Q: A tyrosine on one of the target's helices lies against the antibody's first light-chain loop. The target is an antibiotic biosynthesis monooxygenase from Acetobacteraceae, and the binder is an Fv with heavy (HC) and light (LC) chains, each numbered sequentially.

The target sequence is: MSERTAFVVIAEFVARPERMGDFLVECRADAASSVGLEPGCRSFDAVVPDDAPDHVVLYEVYDSAAAFAAHKATAHYARFAQAVAEMTVGTPVVRSCTRVG

The starting binder is: VH: QVQLQQPGADLVRPGVSVKLSCKASGYTFTDHGINWVKQRPGQGLEWIGMIEPGDGSTRLSQKFKDKATLTVDKSSSTAYMQLSSPTSEDSAVYYCARSGEYSGAFAYWGQGTLVTVSA VL: DIVLTQSPASLTVSLGQRATISCRASKSLTVLEINFLEWYQQKPGQPPKLLIYRASNLESGIPARFSGSGSRTDFTLTINPVEADDVATYYCQQTFITPRTFGGGTKLEIK

What are the answers based on?

A: Every structure and binding outcome here is computed, not measured. Each variant is compared with the parent sequence, the best design so far, and its edits carry forward only if it does better.

Q: Would LC I34V+F36Y likely compromise the binder's hold?

A: Yes, a large loss is predicted. LC Ile34 packs against target Tyr77 and Ala81, and LC Phe36 against Ala81 and Gln82. The variant has no reliable pose, so neither edit can be singled out.

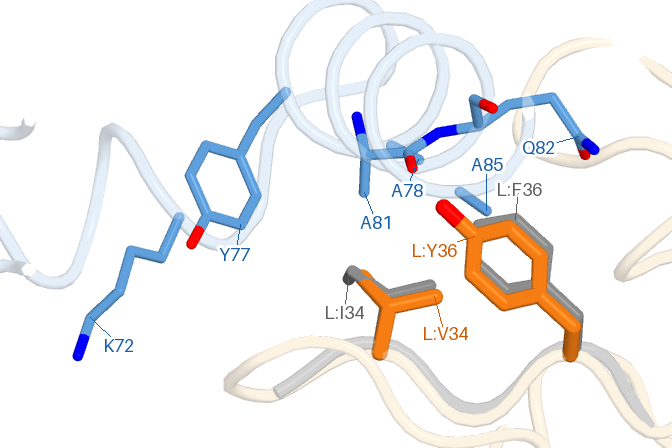
LC I34V+F36Y overlaid on the parent pose, with old side chains gray, new ones orange, and target residues including Tyr77 and Ala81 blue. The close-ups each come from a single predicted structure, whose polar contacts are dashed; a bond that most other predictions lack is treated as absent in the text.

Q: Which binds more tightly, LC T95E or the parent sequence?

A: The parent is predicted to. Glu95 keeps the backbone hydrogen bond to target Gln82, but LC Phe96 loses its own, and LC Arg54 leaves target Ala78. The longer, charged side chain may unsettle its surroundings.

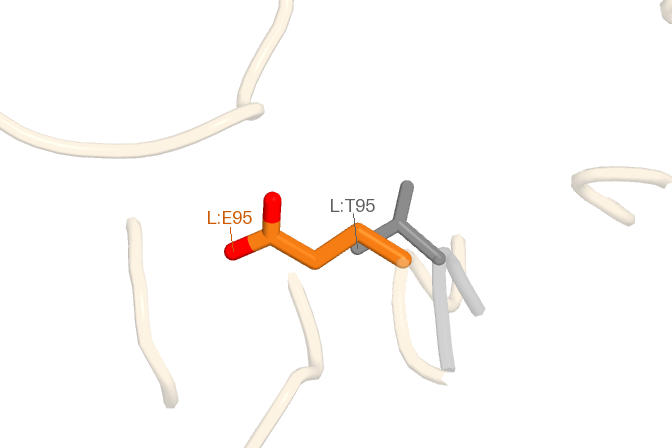
LC T95E, with no target residue near enough to draw.

Q: Is LC F36Y+F96T an improvement or a regression?

A: A large predicted regression, with no dependable pose. LC Phe96 normally lies against target Ala85, and threonine offers less nonpolar surface. F36Y appears in both poorly placed variants, making its added hydroxyl a suspect.

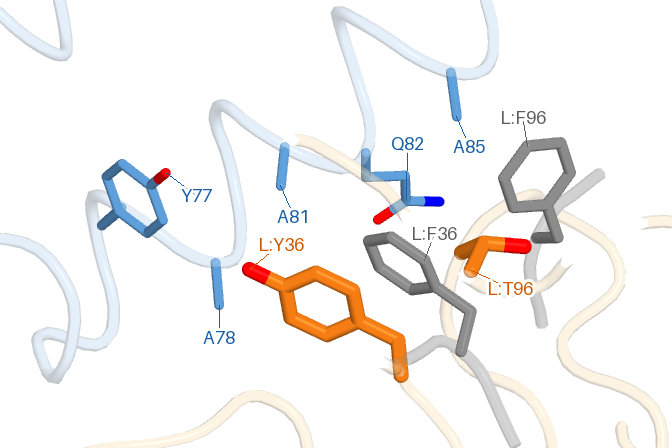
LC F36Y+F96T with target Ala81, Gln82 and Ala85.

Q: Would LC L32K+F96P loosen the hold?

A: Yes, severely, and the model cannot place it with confidence. LC Leu32 fills a hydrophobic pocket of target Phe13, Tyr77, Phe80, Ala81, Val84 and Pro92. Lysine brings charge there, while proline could distort the backbone that bonds to Gln82.

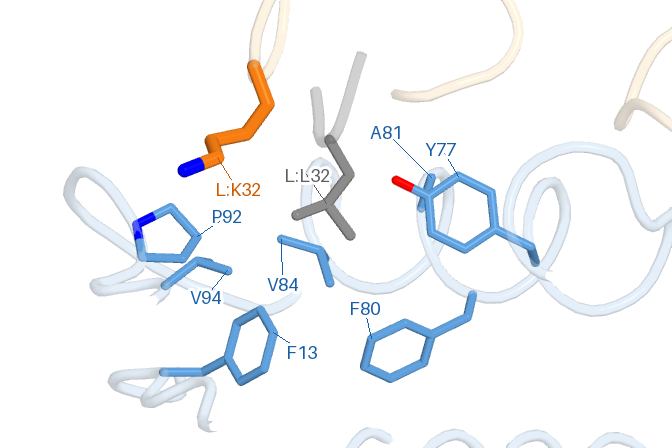
LC L32K with target Phe13, Tyr77, Phe80 and Val84.

Q: Compare LC L32K alone with the parent. Which binds more tightly?

A: The parent, by a wide computed margin, and again the pose is uncertain. Lysine alone suffices, probably because burying a charge among nonpolar side chains is costly.

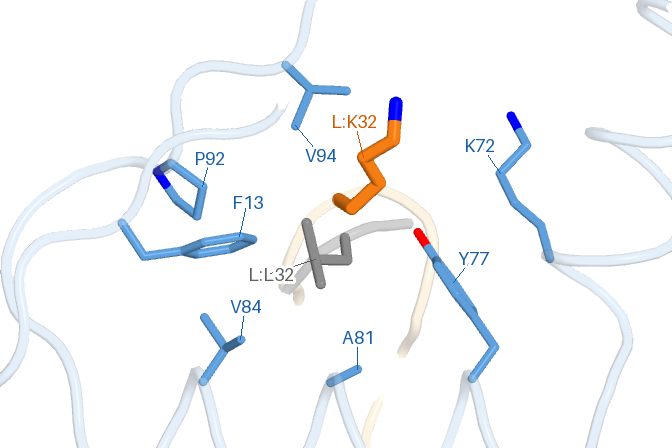
LC L32K overlaid on the parent pose, near target Phe13, Tyr77 and Val84.

Q: Is HC Y102F with LC I34M+F36D a gain or a loss?

A: A large predicted loss, without a trustworthy pose. HC Tyr102 rests on target Ala75, and phenylalanine keeps its ring. Aspartate replacing the LC ring against Ala81 is the harshest change, though the blame cannot be divided.

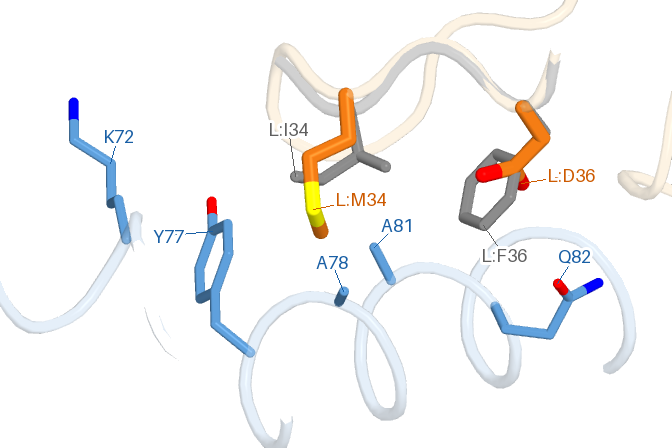
LC I34M+F36D overlaid on the parent pose, near target Tyr77, Ala81 and Gln82.

Q: Would HC Y102G with LC I34L+F96V compromise the hold?

A: Unlikely; it is predicted to tighten, and this becomes the parent sequence. LC Leu34 keeps target Tyr77 and trades Ala81 for Ala78. HC Gly102 and LC Val96 only graze the target, and LC Leu32 loses Phe13 and Val84. However, HC Arg59 gains a salt bridge to target Glu86, and LC Ile97 reaches Ala85. Shedding two rings may let the binder settle differently, but no edit is isolated.

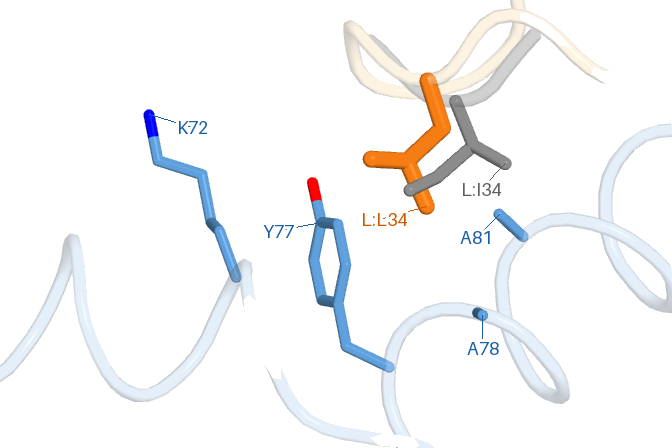
LC I34L with target Lys72, Tyr77, Ala78 and Ala81.

Q: Which binds better, HC R59K+G104Y with LC I97K, or the new parent?

A: The prediction favors the parent. HC Lys59 keeps the salt bridge, and HC Tyr104 adds packing on target Ala78, Arg79 and Gln82, plus a hydrogen bond to Arg79's backbone. But LC Lys97 loses Ile97's contact with Glu86 and approaches target Arg16, where repulsion may outweigh those gains.

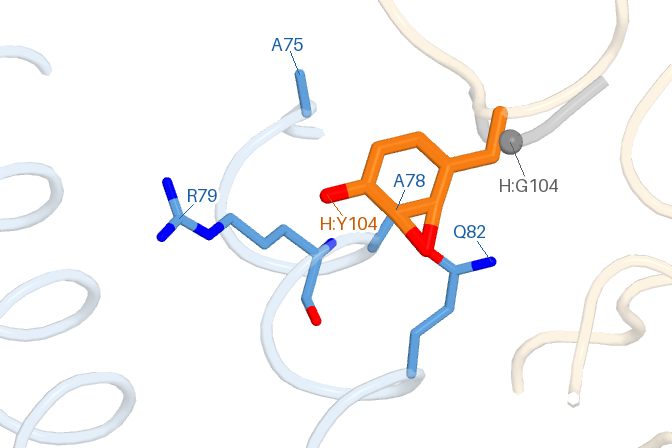
HC G104Y with target Ala78, Arg79 and Gln82.

Q: Is LC V31Y+L34D an improvement or a regression?

A: A predicted regression. Tyr31 extends to target Phe13, Pro92 and Thr88, while Asp34 swaps nonpolar packing for a salt bridge to Lys72 and a hydrogen bond to Tyr77. Meanwhile, LC Glu33 loses Lys72 and LC Leu32 loses its backbone bond to Tyr77. The new interactions seem to displace useful ones.

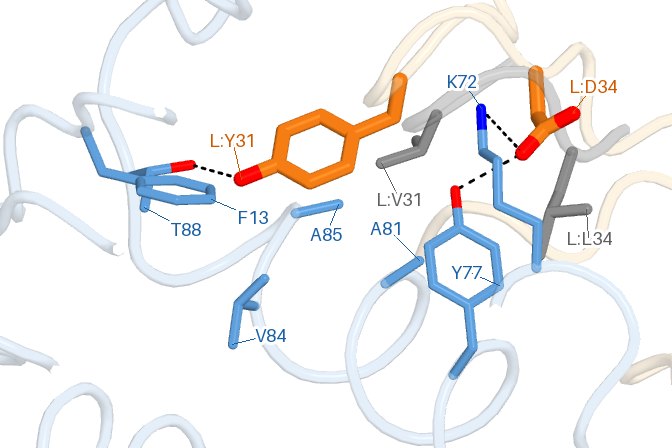
LC V31Y+L34D with target Phe13, Lys72, Tyr77 and Thr88.

Q: Would HC A105I with LC L32M weaken the hold?

A: Unlikely; tighter binding is expected, and both edits join the parent. LC Met32 keeps the backbone bond to target Tyr77 and trades Pro92 for Val84. Flexible and nonpolar, methionine plausibly suits this pocket. HC position 105 has no consistent target contact before or after, so any contribution from it is probably indirect.

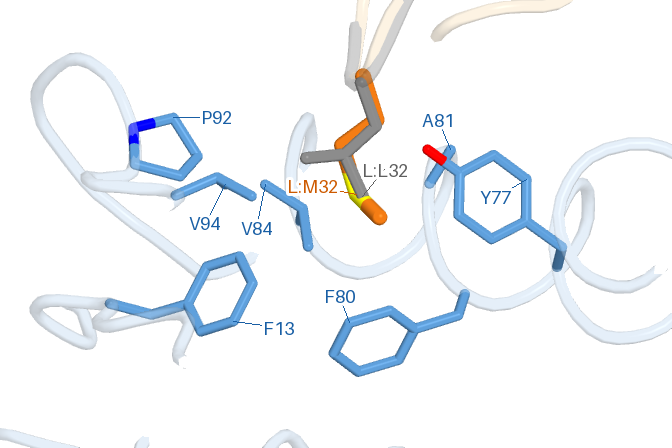
LC L32M with target Tyr77, Phe80, Ala81 and Val84.

Q: Which binds more tightly, LC T95Q or the parent?

A: The parent, as modelled. The backbone bond to target Gln82 survives, but LC Ile97 loses Ala85. Glutamine is neutral, so charge alone is unlikely to explain the T95E result; threonine may help shape this loop.

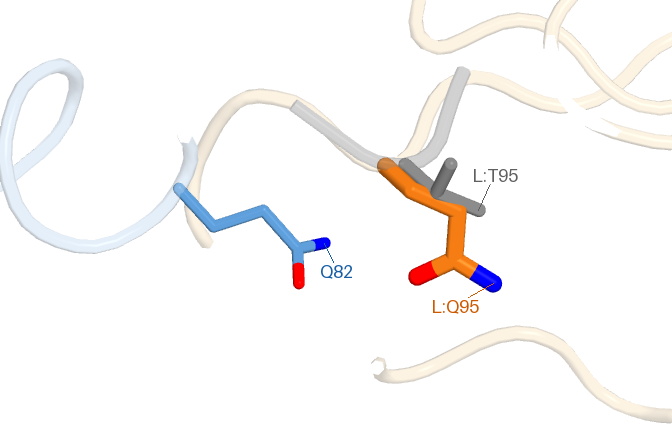
LC T95Q with target Gln82.

Q: Is HC R59T+S103Q with LC F36G a step forward or back?

A: A long step back in predicted binding. HC Gln103 makes a backbone hydrogen bond to target Gln82, but HC Thr59 loses the Glu86 salt bridge, and LC Gly36 gives up all of the ring's packing on Ala78, Ala81 and Gln82. Either loss could matter.

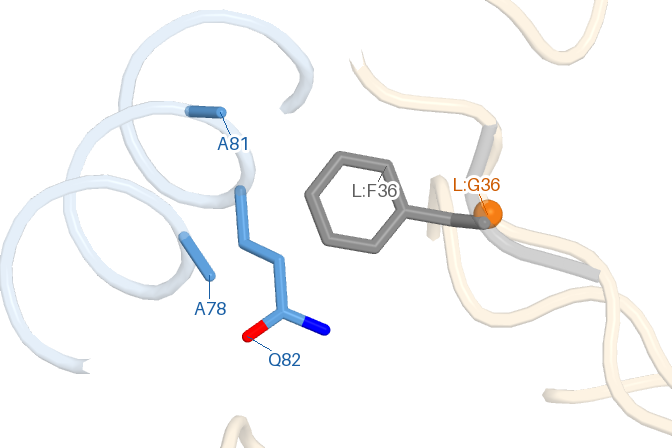
LC F36G with target Ala78, Ala81 and Gln82.

Q: Would HC G102K with LC T95I compromise the hold?

A: Yes, the expected loss is large. HC Gly102 skims the target helix, including Arg79, whereas lysine finds no stable contact. LC Ile95 keeps its backbone bond, yet LC Phe36 loses target Ala78 and LC Ile97 loses Ala85 and Glu86. Again, replacing Thr95 coincides with losses nearby.

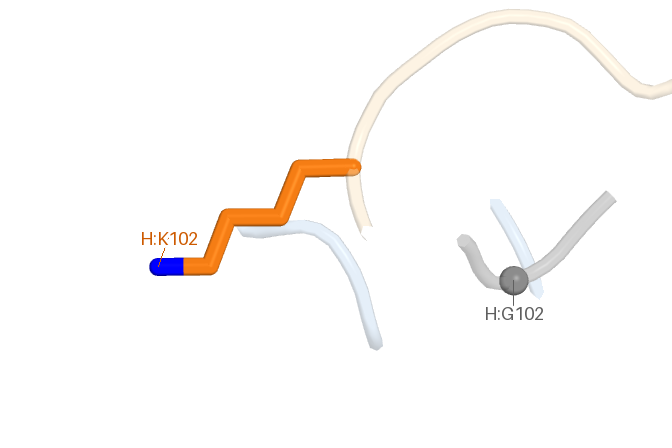
HC G102K with the parent overlaid on the new pose and no target residue near enough to draw.

Q: Which binds better, HC G102Y with LC M32K+V96L, or the parent?

A: The parent, by far, in the prediction, and the variant has no convincing pose. Bulk returns at HC 102 and LC 96, but the likeliest cause is lysine in the pocket by target Tyr77, which is damaging even alone.

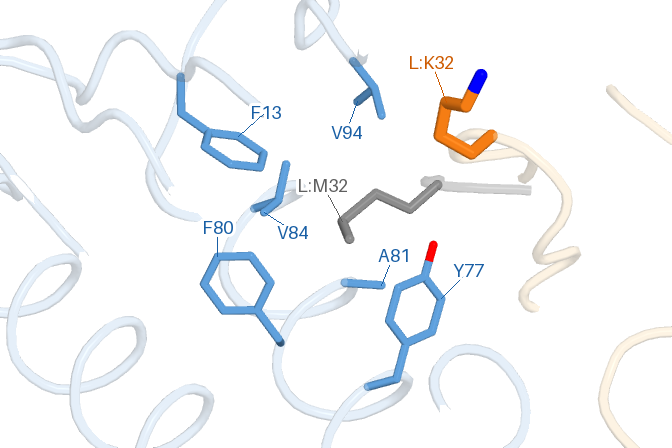
LC M32K overlaid on the parent pose, near target Phe13, Tyr77 and Phe80.

Q: Is LC V31A an improvement or a regression?

A: A predicted improvement, and it carries forward. Valine touches target Ala81, Val84 and Ala85, while alanine keeps only Ala81. Next door, LC Met32 trades Phe80 for Pro92. A smaller neighbor may let methionine seat better, which also fits the poorer result with Tyr31.

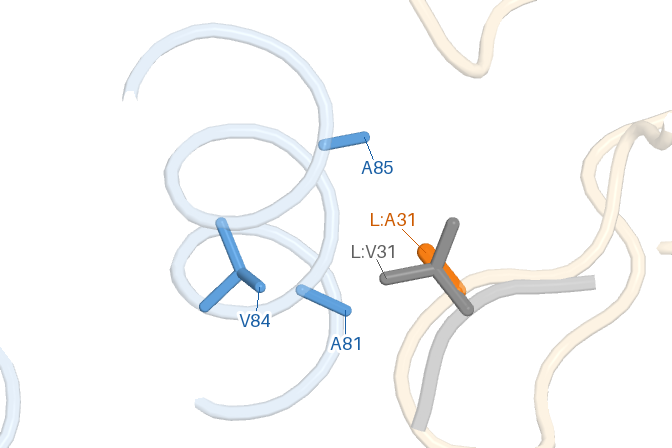
LC V31A with target Ala81, Val84 and Ala85.

Q: Would HC E52R with LC V96N loosen the hold?

A: Yes, greatly, according to the model. HC position 52 goes from brushing target Arg79 to brushing Glu26, and LC Asn96 grazes the same residues as valine. Such faint contacts don't explain the drop, although reversing a charge near Arg79 may contribute.

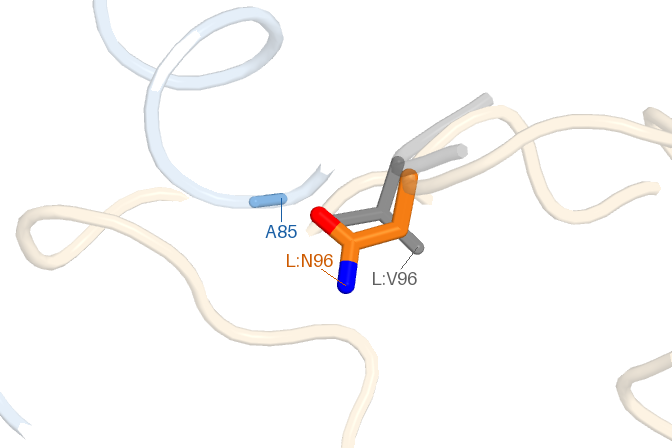
LC V96N with target Ala85.

Q: Which binds more tightly, LC V96H+I97T+T98E or the parent?

A: The parent is predicted to, by a wide margin. His96 packs against target Ala85, but Thr97 loses isoleucine's packing on Ala85 and Glu86. Glu98 keeps only the backbone bond of Thr98's hydrogen bonds to Glu86, and may repel that residue. LC Phe36 also loses Ala78.

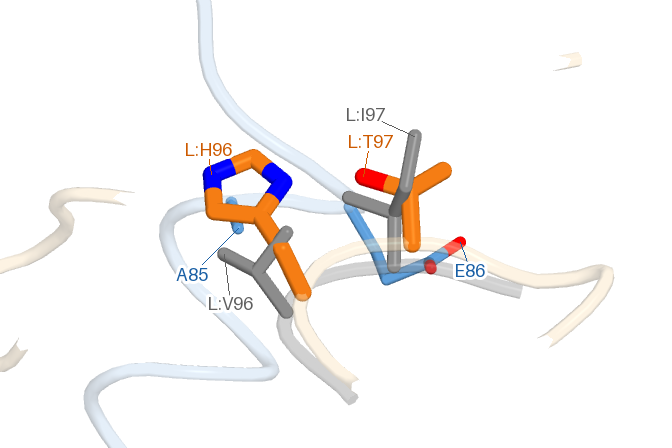
LC V96H+I97T with target Ala85 and Glu86.

Q: Which design is best overall?

A: The one carrying HC Y102G+A105I and LC V31A+L32M+I34L+F96V. It is predicted to bind far better than the start, with a confidently modelled interface.

Its sequence is: VH: QVQLQQPGADLVRPGVSVKLSCKASGYTFTDHGINWVKQRPGQGLEWIGMIEPGDGSTRLSQKFKDKATLTVDKSSSTAYMQLSSPTSEDSAVYYCARSGEGSGIFAYWGQGTLVTVSA VL: DIVLTQSPASLTVSLGQRATISCRASKSLTAMELNFLEWYQQKPGQPPKLLIYRASNLESGIPARFSGSGSRTDFTLTINPVEADDVATYYCQQTVITPRTFGGGTKLEIK

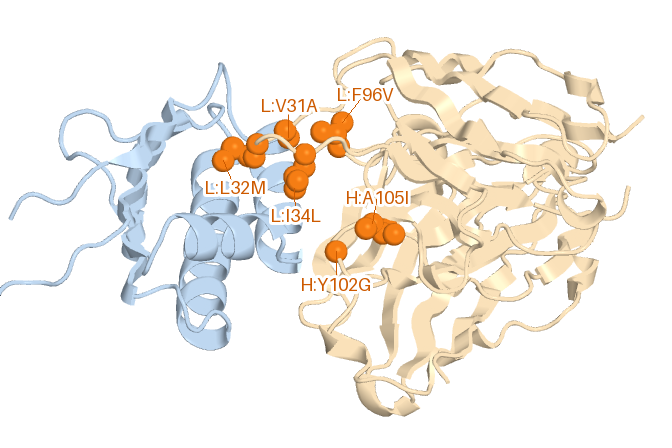
The final complex, with the target pale blue, the binder pale orange and changed side chains as orange spheres.

Q: What does this target want from a binder?

A: The predictions favor mostly nonpolar LC contacts along the helix bearing target Tyr77. LC Met32 fills the pocket between Phe13, Tyr77 and Val84, with a small alanine beside it at 31. LC Leu34 and Phe36 cover Tyr77, Ala78 and Ala81, and LC Ile97 covers Ala85 and Glu86.

Polar contacts edge that patch: LC Glu33 pairs with target Lys72, HC Ser103 and the LC Thr95 backbone bond to Gln82, and LC Thr98 bonds to Glu86. Smaller residues at HC 102 and LC 96 also look favorable, though they appear only in combination with other edits.

The predictions argue most clearly against lysine at LC 32 and against replacing LC Thr95. Every variant lacking LC Phe36 also fares far worse, though always alongside other edits. Extra bulk or charge that adds contacts can still lower predicted binding, especially where existing ones are lost.